# Fitting an antibody to a charged, uneven site on a Varibaculum peptidase

How does an antibody cover a surface where charged and nonpolar groups lie side by side? This site on a Varibaculum peptidase spreads glutamates, arginines, leucines and aromatic rings mostly across helices and loops. Burying the nonpolar groups is generally favorable, but shielding a charge from water is costly unless the antibody supplies a partner.

Target sequence: MIPAWKTRRENFDQLVVDLATQAARKHEVVNRIEFGVEDIPPSDPADWESPHAVLGRLFPADKSGKLATRIVVYRLPIQWRCRSAEEIAQAVKAVLAEHLSTEIGCLPEEVFPGYF

Starting antibody variable domains: VH: QVQLVQSGAEVKKPGASVKVSCKASGYTFTNYGIHWVRQAPGQGLEWMGYIYPKQGVTKYAQNFQDRVTMTRDTSISTAYMELSRLRSDDTAVYYCARSRVDTGLGSALHYWGQGTTVTVSS VL: DIVMSQSPSSLSASVGDRVTITCKSSQSIPNEFLQALRLAWYQQKPGKSPKLLIYWADIRASGVPDRFSGSGSGTDFTLTISSLQPEDFATYYCQQGFLVYTFGQGTKLEIK

Predicted complex (target, then binder):
């Protein structure tokens, strides 16, 4: 029996896992990518953007090969801009598509089935 | 500092091709898309297409699809746009521009090259 | 493809005026939220490259004065300059980056 409730954090984490899994089934390279969720971006923003405008970030694999490519989705900035679970799901999908597209070598709209 | 430095002005005859270069510095070239946008004299901005330098994946505007080729050389952090079968109405300033972020949504173009004037005289 | 229509094509205004420029997309997509996230505004002065002002329909780019603001959703978007300054004379373009990337035809703003 599925529990009648989950925290918003647990629901958000599961959404990211589900979408990452979906992409990995279609694109083998995604299996080499680590995914994370953090509440807010670090306080050292990029030189062109405030932390509140950062929804996700790609950290390239290091040259030593010890650290895999990692994509982090920032939960609170997304939830602050979204008014429904559907909007949150669409924002997460878009963030993942933008970053995965560069690693896969495809257009963002090609990462997920039915993504426009 | 992020910079996009383009090749110099070109004068071409109708039917020829032109290849404009855009050398990037101040960031990791392969992490960001490069767009090409042109502007005819007295006219608005016209998007031509983009390339993702890591794999060289491209998308072109429909009206340029059969005449434009976008490439890059990652060893020298340089993107190229080649437009073939030039016509007099291809006279324009051609810009390269980098997408705003590698970490979020959007195709907003934060950094622009200085522009390359291409004149096609008939 | 999507067409972005700006209005007006040109306008003149005095220093201190509130100025509004609109941008309308010829098509909506099923998700108005994602459409707004792909909408940007640019300023271009004669002889210069364009400068990003607003992205995601309503977020000011770094270094852009707070008199510039964006709004809108769905197919209708607005750039507002709340108190016009002499350095604001320029041509303004909206841009959407959904499926294909399209600029509006531009709005030339002249200061009296």
């Amino acid at each position: 029996m599925i529990p009648a409730w989950k925290t918003r954090r647990e629901n958000f984490d599961q959404l990211v896992v589900d979408l990452a899994t979906q992409a990995a089934r279609k694109h083998e390279v995604v299996n080499r990518i680590e995914f994370g969720v953090e509440d807010i971006p670090p306080s050292d923003p990029a030189d062109w953007e405030s932390p509140h405008a950062v929804l996700g970030r790609l950290f390239p694999a290091d040259k030593s090969g010890k650290l895999a490519t990692r994509i982090v989705v920032y939960r609170l900035p997304i939830q602050w801009r979204c008014r429904s679970a559907e909007e949150i799901a669409q924002a997460v999908k878009a963030v993942l598509a933008e970053h995965l597209s560069t690693e896969i070598g495809c257009l963002p709209e090609e990462v997920f089935p039915g993504y426009f | 500092q992020v910079q996009l430095v383009q090749s110099g002005a070109e004068v071409k005859k109708p039917g020829a091709s032109v290849k404009v270069s855009c050398k990037a510095s101040g960031y990791t070239f392969t992490n960001y898309g490069i767009h090409w946008v042109r502007q005819a004299p007295g006219q608005g901005l016209e998007w031509m297409g983009y390339i993702y330098p890591k794999q060289g994946v491209t998308k072109y505007a429909q009206n340029f699809q059969d005449r434009v080729t976008m490439t890059r050389d990652t060893s020298i952090s340089t993107a190229y746009m080649e437009l073939s079968r030039l016509r007099s109405d291809d006279t324009a300033v051609y810009y390269c521009a980098r997408s705003r972020v590698d970490t979020g949504l959007g195709s907003a173009l934060h950094y622009w090259g200085q522009g390359t004037t291409v004149t096609v005289s008939s | 493809d999507i067409v972005m229509s700006q209005s007006p094509s040109s306008l003149s205004a005095s220093v201190g005026d509130r100025v509004t420029i609109t941008c309308k997309s010829s098509q909506s997509i099923p998700n108005e939220f994602l459409q707004a996230l792909r909408l940007a505004w640019y300023q271009q002065k004669p002889g210069k490259s364009p400068k990003l002002l607003i992205y995601w329909a309503d977020i000011r780019a770094s270094g852009v004065p707070d008199r510039f603001s964006g709004s809108g959703s769905g197919t209708d978007f607005t750039l507002t300059i709340s108190s016009l300054q002499p350095e604001d004379f320029a041509t303004y373009y909206c841009q959407q980056g959904f499926l294909v990337y399209t600029f509006g035809q531009g709005t030339k703003l002249e200061i009296k």

Residues are numbered sequentially along each chain, not by an antibody convention. Every structure and binding change here comes from a computational prediction, not a measurement. Each candidate is built on the template, the best design so far, and compared with it.

## Heavy-chain arginine 100 to methionine

Predicted binding is essentially unchanged by this CDR-H3 substitution. Arginine forms a salt bridge with target Glu49, whereas methionine rests against target Trp48. Heavy-chain Asp102 gains a salt bridge with target Arg57, while contacts with target Glu103 and Phe116 drop away. Gains and losses may cancel, and the template keeps arginine.

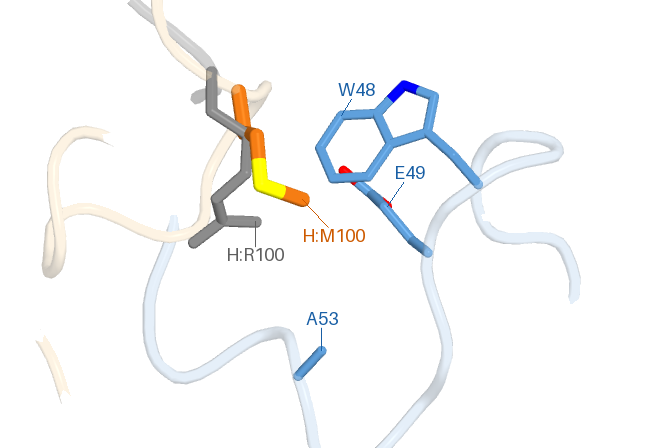
Heavy-chain arginine 100 (gray) to methionine (orange), with target Trp48, Glu49 and Ala53 in blue. Dashes in these pictures mark polar contacts in a single prediction; some don't hold up in repeat predictions, and the text doesn't count them.

## Heavy-chain glycine 106 to tyrosine

The modelled interaction gets stronger with tyrosine at this CDR-H3 position. Glycine only grazes target Glu98. Tyrosine hydrogen-bonds to that residue through its own backbone, lies against target Pro108 and forms a hydrogen bond with target Glu109. A ring tipped with a hydroxyl plausibly suits a proline flanked by acids. This candidate becomes the template.

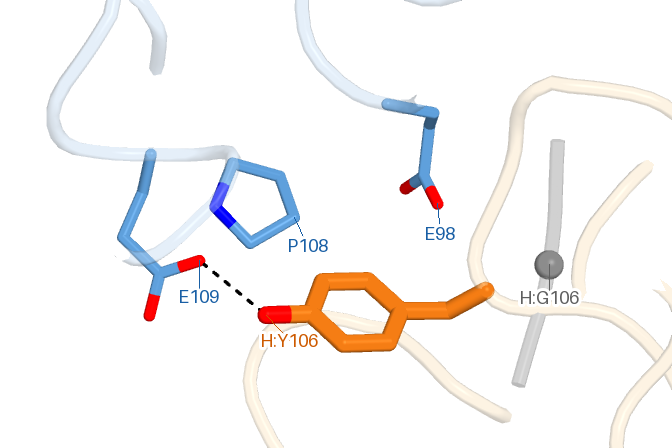
Heavy-chain glycine 106 to tyrosine, with target Glu98, Pro108 and Glu109.

## Light-chain leucine 34 to serine and tyrosine 55 to glutamine

This pair underperforms badly in silico and is dropped. In the template, Leu34 of CDR-L1 brushes target Gln90, Ala91 and Ala94, while framework Tyr55 hydrogen-bonds to target Glu49 and contacts target Ala53. The candidate cannot be placed reliably on the target. Both substitutions remove nonpolar surface, but their effects cannot be separated here.

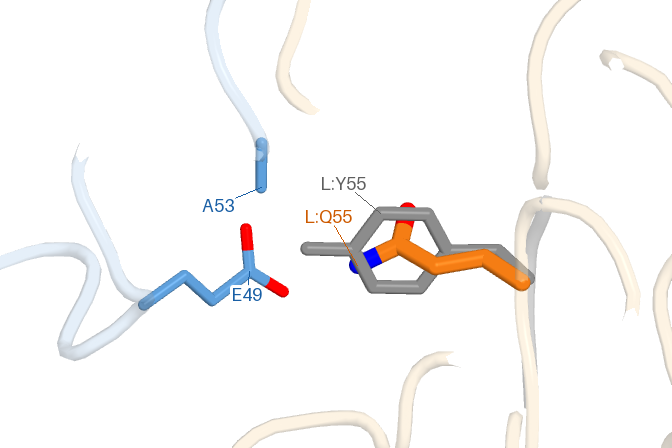
Light-chain tyrosine 55 to glutamine, overlaid on the template's pose beside target Glu49 and Ala53.

## Light-chain aspartate 58 to glutamine

Predicted binding is sharply reduced with glutamine. Aspartate in CDR-L2 makes a salt bridge with target Arg81, and without it no dependable binding arrangement emerges. Glutamine can form hydrogen bonds but is longer and neutral, which suggests that a well-placed negative charge matters. Aspartate stays.

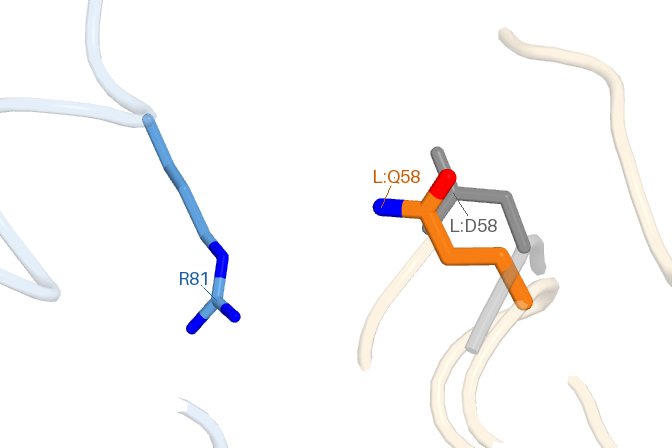
Light-chain aspartate 58 to glutamine, with target Arg81.

## Heavy-chain lysine 59 to phenylalanine and light-chain leucine 37 to tyrosine

With both substitutions, the modelled interface deteriorates severely. Heavy-chain Lys59 in CDR-H2 does two jobs, lying along target Leu107 and pairing its charge with target Glu109. Light-chain Leu37 in CDR-L1 just reaches target Leu55. The new geometry is uncertain, so the lost charge, crowding by either ring, or both could be responsible. Neither substitution is kept.

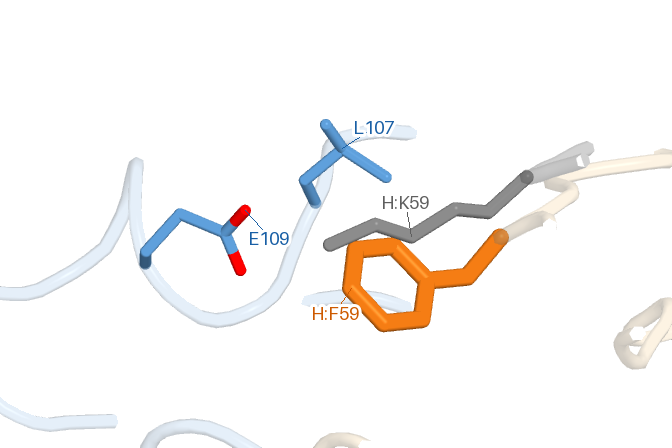
Heavy-chain lysine 59 to phenylalanine, with target Leu107 and Glu109.

## Light-chain phenylalanine 98 to valine

Valine leaves predicted binding about the same. Both side chains reach target Phe116 from CDR-L3, and in the candidate light-chain Leu34 touches it too. A smaller nonpolar group appears sufficient but offers no advantage, so phenylalanine remains.

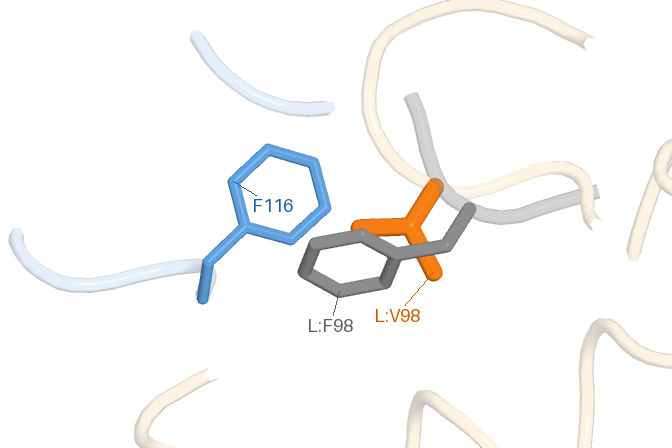
Light-chain phenylalanine 98 to valine, with target Phe116.

## Light-chain leucine 99 to tryptophan

This CDR-L3 candidate roughly matches the template in silico. Tryptophan preserves leucine's contacts with target Glu109 and Phe116 and adds target Tyr115, while heavy-chain Val101 meets target Trp48. Extra contact does not always make a better design, and the template retains leucine.

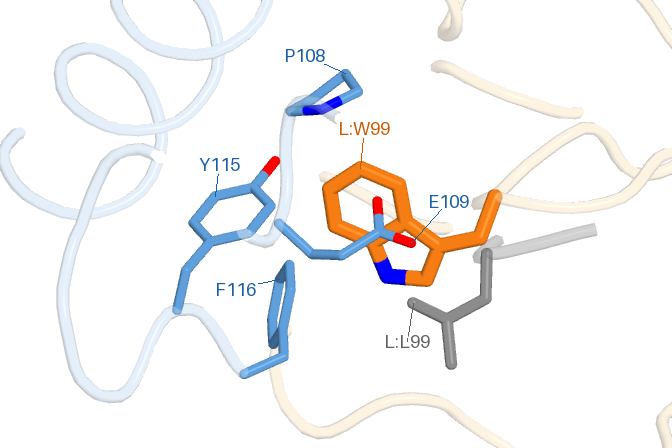
Light-chain leucine 99 to tryptophan, with target Pro108, Glu109, Tyr115 and Phe116.

## Light-chain leucine 34 to glycine

The modelled interaction gets much weaker with glycine, which is discarded. Leucine's faint contacts with target Gln90, Ala91 and Ala94 hardly explain so large an effect, and the candidate has no trustworthy placement. Leucine may help shape CDR-L1, which glycine would loosen. Losing it could also account for the earlier serine pair, though that does not clear the substitution at light-chain Tyr55.

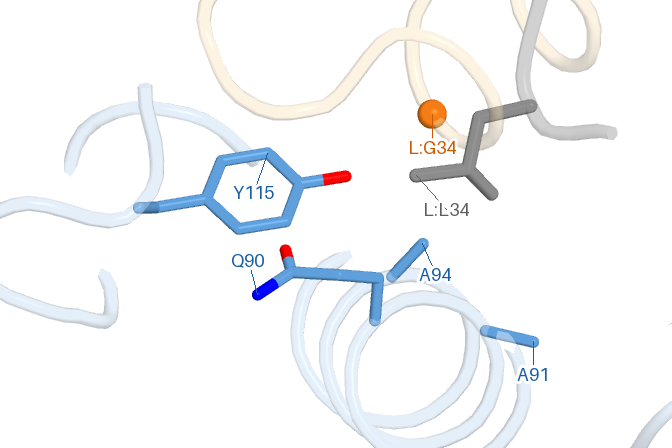
Light-chain leucine 34 to glycine, with target Gln90, Ala91, Ala94 and Tyr115.

## Light-chain isoleucine 59 to glutamine

Predicted binding is reduced by this CDR-L2 substitution. Isoleucine sits at the fringe of target His52, Ala53 and Arg81, and glutamine's position is unresolved. These contacts explain little, although the branched, nonpolar side chain might support neighboring light-chain Asp58. Isoleucine is retained.

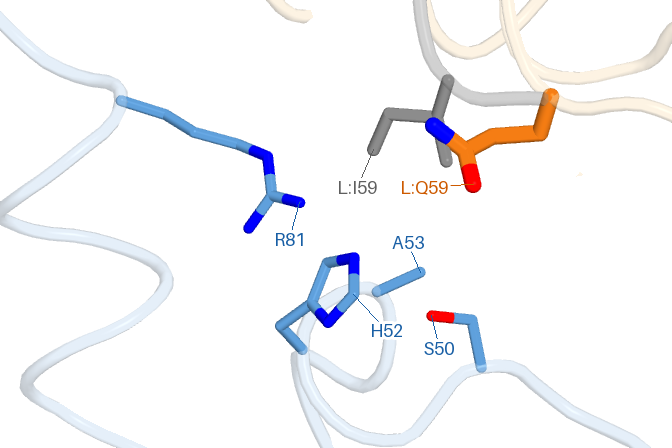
Light-chain isoleucine 59 to glutamine, with target Ser50, His52, Ala53 and Arg81.

## Heavy-chain aspartate 102 to leucine and light-chain tryptophan 56 to methionine

The candidate underperforms in silico by a wide margin and is set aside. Heavy-chain Asp102 in CDR-H3 only skims target Val54 through Arg57 and His99. Light-chain Trp56 in CDR-L2 covers target Ala53, Leu55 and Arg81, and its backbone hydrogen-bonds to that arginine. Flexible methionine may replace a flat ring poorly, but with paired substitutions and no reliable complex, the cause stays open.

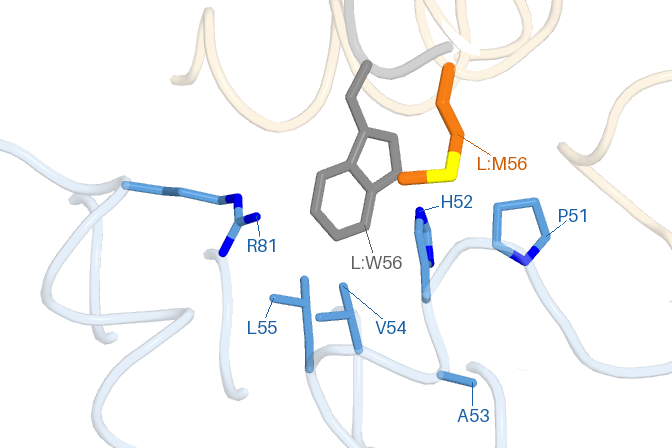
Light-chain tryptophan 56 to methionine, with target Pro51 through Leu55 and Arg81.

## Heavy-chain glutamine 55 to histidine

Histidine at this CDR-H2 position improves predicted binding. Glutamine leans on target Gly105, and histidine keeps that contact while also reaching target Thr102. Its compact ring may fit better where the target helix gives way to a loop. Although light-chain Asn31 loses its packing against target Gln90, the candidate becomes the template.

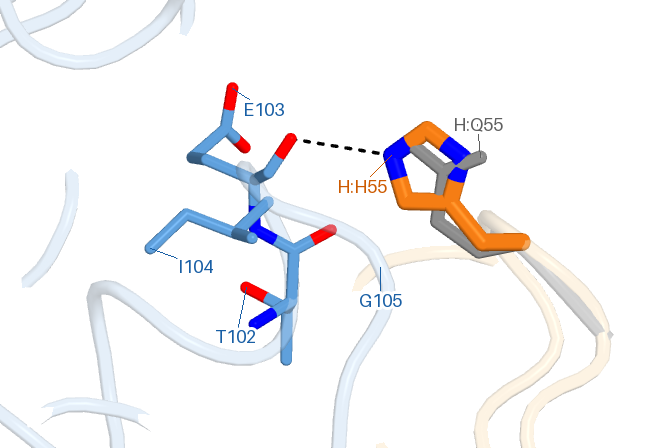
Heavy-chain glutamine 55 to histidine, with target Thr102, Glu103, Ile104 and Gly105.

## Heavy-chain leucine 105 to methionine and light-chain tryptophan 56 to tyrosine

Together these leave the modelled interaction about as strong as before. In CDR-H3, methionine gives up leucine's packing against target Leu55 and Ala94 and merely grazes target Glu98. Light-chain Tyr56 maintains the contacts with target Ala53, Leu55 and Arg81, adding a hydrogen bond to the alanine's backbone. Another aromatic ring thus seems acceptable, though a gain at one position could mask a loss at the other. The template stands.

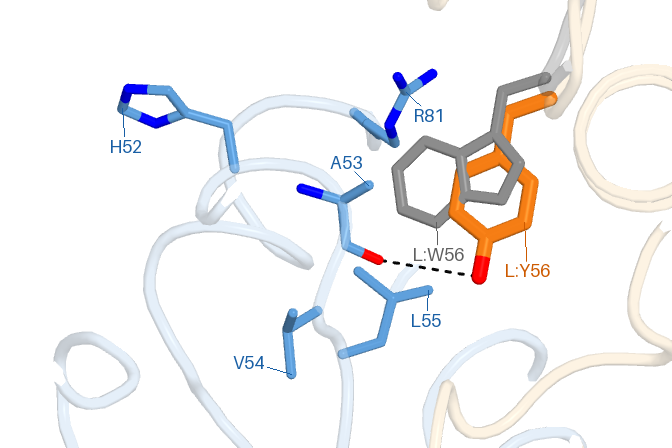
Light-chain tryptophan 56 to tyrosine, with target His52 through Leu55 and Arg81.

## Heavy-chain valine 57 to tyrosine

The modelled interface deteriorates greatly with tyrosine here. Valine in CDR-H2 nestles against target Gly105, Cys106 and Leu107, whereas the candidate settles into no convincing position. There is probably too little room for a long ring so close to the target loop. Valine stays.

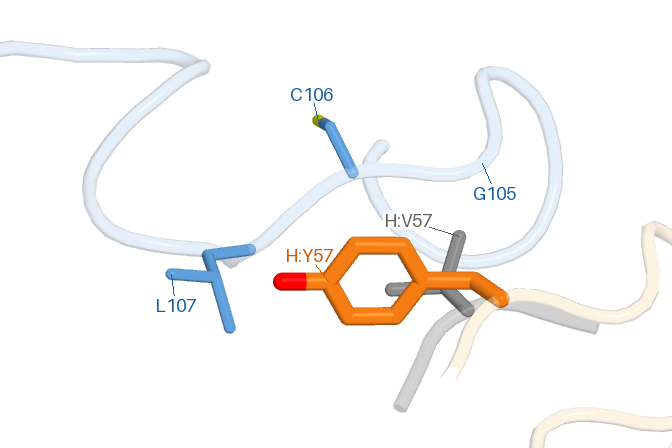
Heavy-chain valine 57 to tyrosine, with target Gly105, Cys106 and Leu107.

## Heavy-chain glycine 33 to tyrosine and histidine 110 to aspartate

This pair outperforms the template in silico, and both substitutions are carried forward. In CDR-H1, where glycine has no consistent contact, tyrosine lightly touches target Glu98, Ser101, Thr102 and Pro108. In CDR-H3, aspartate gives up histidine's contact with target Trp48, which also parts from heavy-chain Tyr111 and light-chain Ser62.

Elsewhere, heavy-chain Val101 meets target Glu98, light-chain Asn31 hydrogen-bonds to the backbone of target Glu87, and light-chain Glu32 forms a salt bridge with target Arg83. The antibody seems to reseat itself, an effect this candidate cannot assign to either substitution.

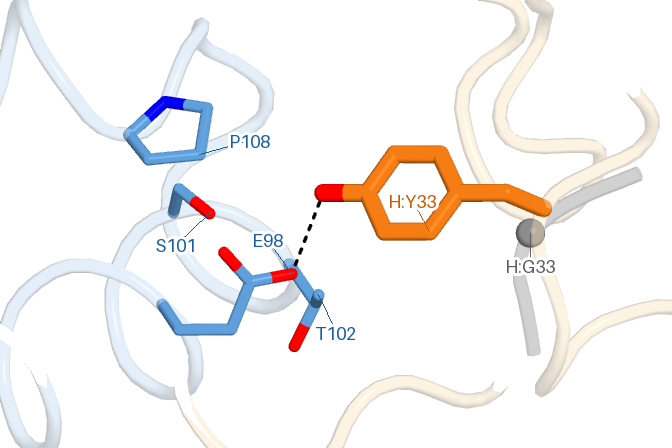
Heavy-chain glycine 33 to tyrosine, with target Glu98, Ser101, Thr102 and Pro108.

## Heavy-chain arginine 100 to glutamine

Predicted binding holds roughly steady with glutamine. Arginine in this template touches target Trp48 and pairs with target Glu49, while glutamine contacts target Ser50 instead. As with methionine, the salt bridge appears dispensable. The template is unaltered.

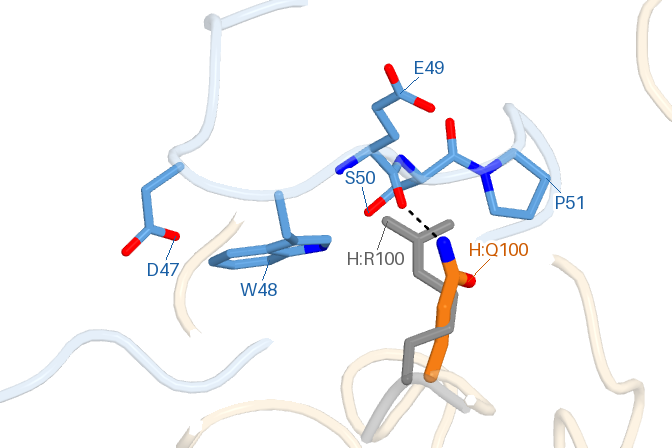
Heavy-chain arginine 100 to glutamine, with target Asp47 through Pro51.

## Heavy-chain tyrosine 33 to glutamine

Glutamine makes the modelled interaction weaker. Tyrosine's light contacts vanish, as do those of heavy-chain Val101 with target Glu98 and light-chain Glu32 with target Arg83. New polar links, from heavy-chain Gly104 to target His99 and light-chain Arg38 to target Glu98, apparently do not compensate. Tyrosine stays, and probably contributes to the earlier paired gain, although heavy-chain Asp110 remains untested alone.

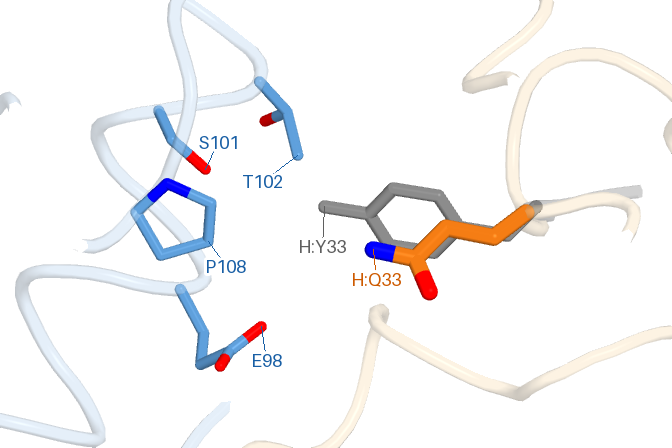
Heavy-chain tyrosine 33 to glutamine, with target Glu98, Ser101, Thr102 and Pro108.

## Heavy-chain arginine 100 to threonine

Threonine performs on a par with arginine in silico and is not adopted. It loses the salt bridge with target Glu49 and scarcely reaches target Trp48. With methionine and glutamine also tolerated, this position seems to contribute little, perhaps because water competes for the charges.

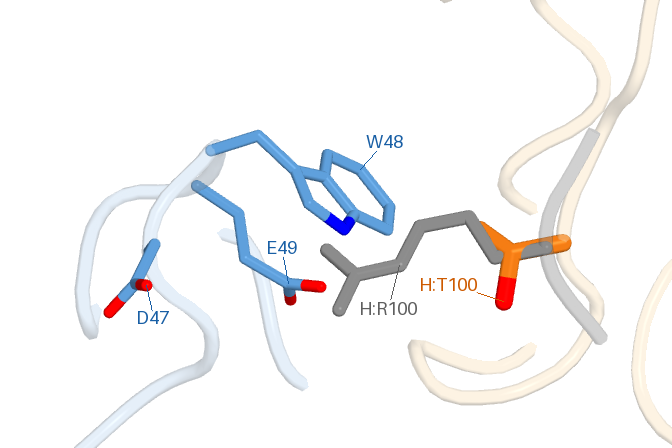
Heavy-chain arginine 100 to threonine, with target Asp47, Trp48 and Glu49.

## The resulting design

The best design carries four heavy-chain substitutions: glycine 33 to tyrosine, glutamine 55 to histidine, glycine 106 to tyrosine and histidine 110 to aspartate. Predicted binding is greatly improved over the start, with moderate confidence in the modelled interface.

Its sequence: VH: QVQLVQSGAEVKKPGASVKVSCKASGYTFTNYYIHWVRQAPGQGLEWMGYIYPKHGVTKYAQNFQDRVTMTRDTSISTAYMELSRLRSDDTAVYYCARSRVDTGLYSALDYWGQGTTVTVSS VL: DIVMSQSPSSLSASVGDRVTITCKSSQSIPNEFLQALRLAWYQQKPGKSPKLLIYWADIRASGVPDRFSGSGSGTDFTLTISSLQPEDFATYYCQQGFLVYTFGQGTKLEIK

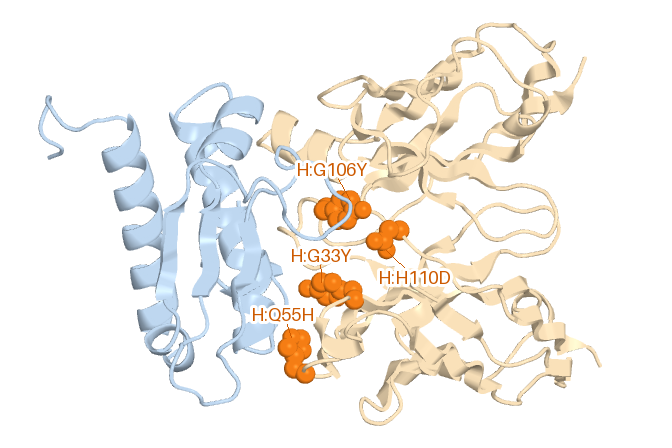
The whole complex, with the target pale blue, the antibody pale orange and side chains that differ from the start as orange spheres.

## What this target wants from a binder

Along target Glu98 to Glu109, the predictions favor rings with polar groups: heavy-chain Tyr33, His55 and Tyr106. The contacts Tyr106 first makes are not evident in the final model, so its lasting role is uncertain. Heavy-chain position 57 does better with compact valine than with tyrosine, and Lys59 beside it is worth keeping opposite target Glu109, although that evidence comes from a paired substitution.

On the light chain, the predictions favor an acid at 58 facing target Arg81, branched nonpolar side chains at 34 and 59, and probably an aromatic ring at 56 against target Ala53 and Leu55. Heavy-chain position 100 and light-chain positions 98 and 99 tolerate the replacements tried without benefiting. The changes to avoid, in these models, are neutralizing the partner of target Arg81, crowding the target loop at Gly105 to Leu107, and stripping away a nonpolar side chain because its contacts look slight.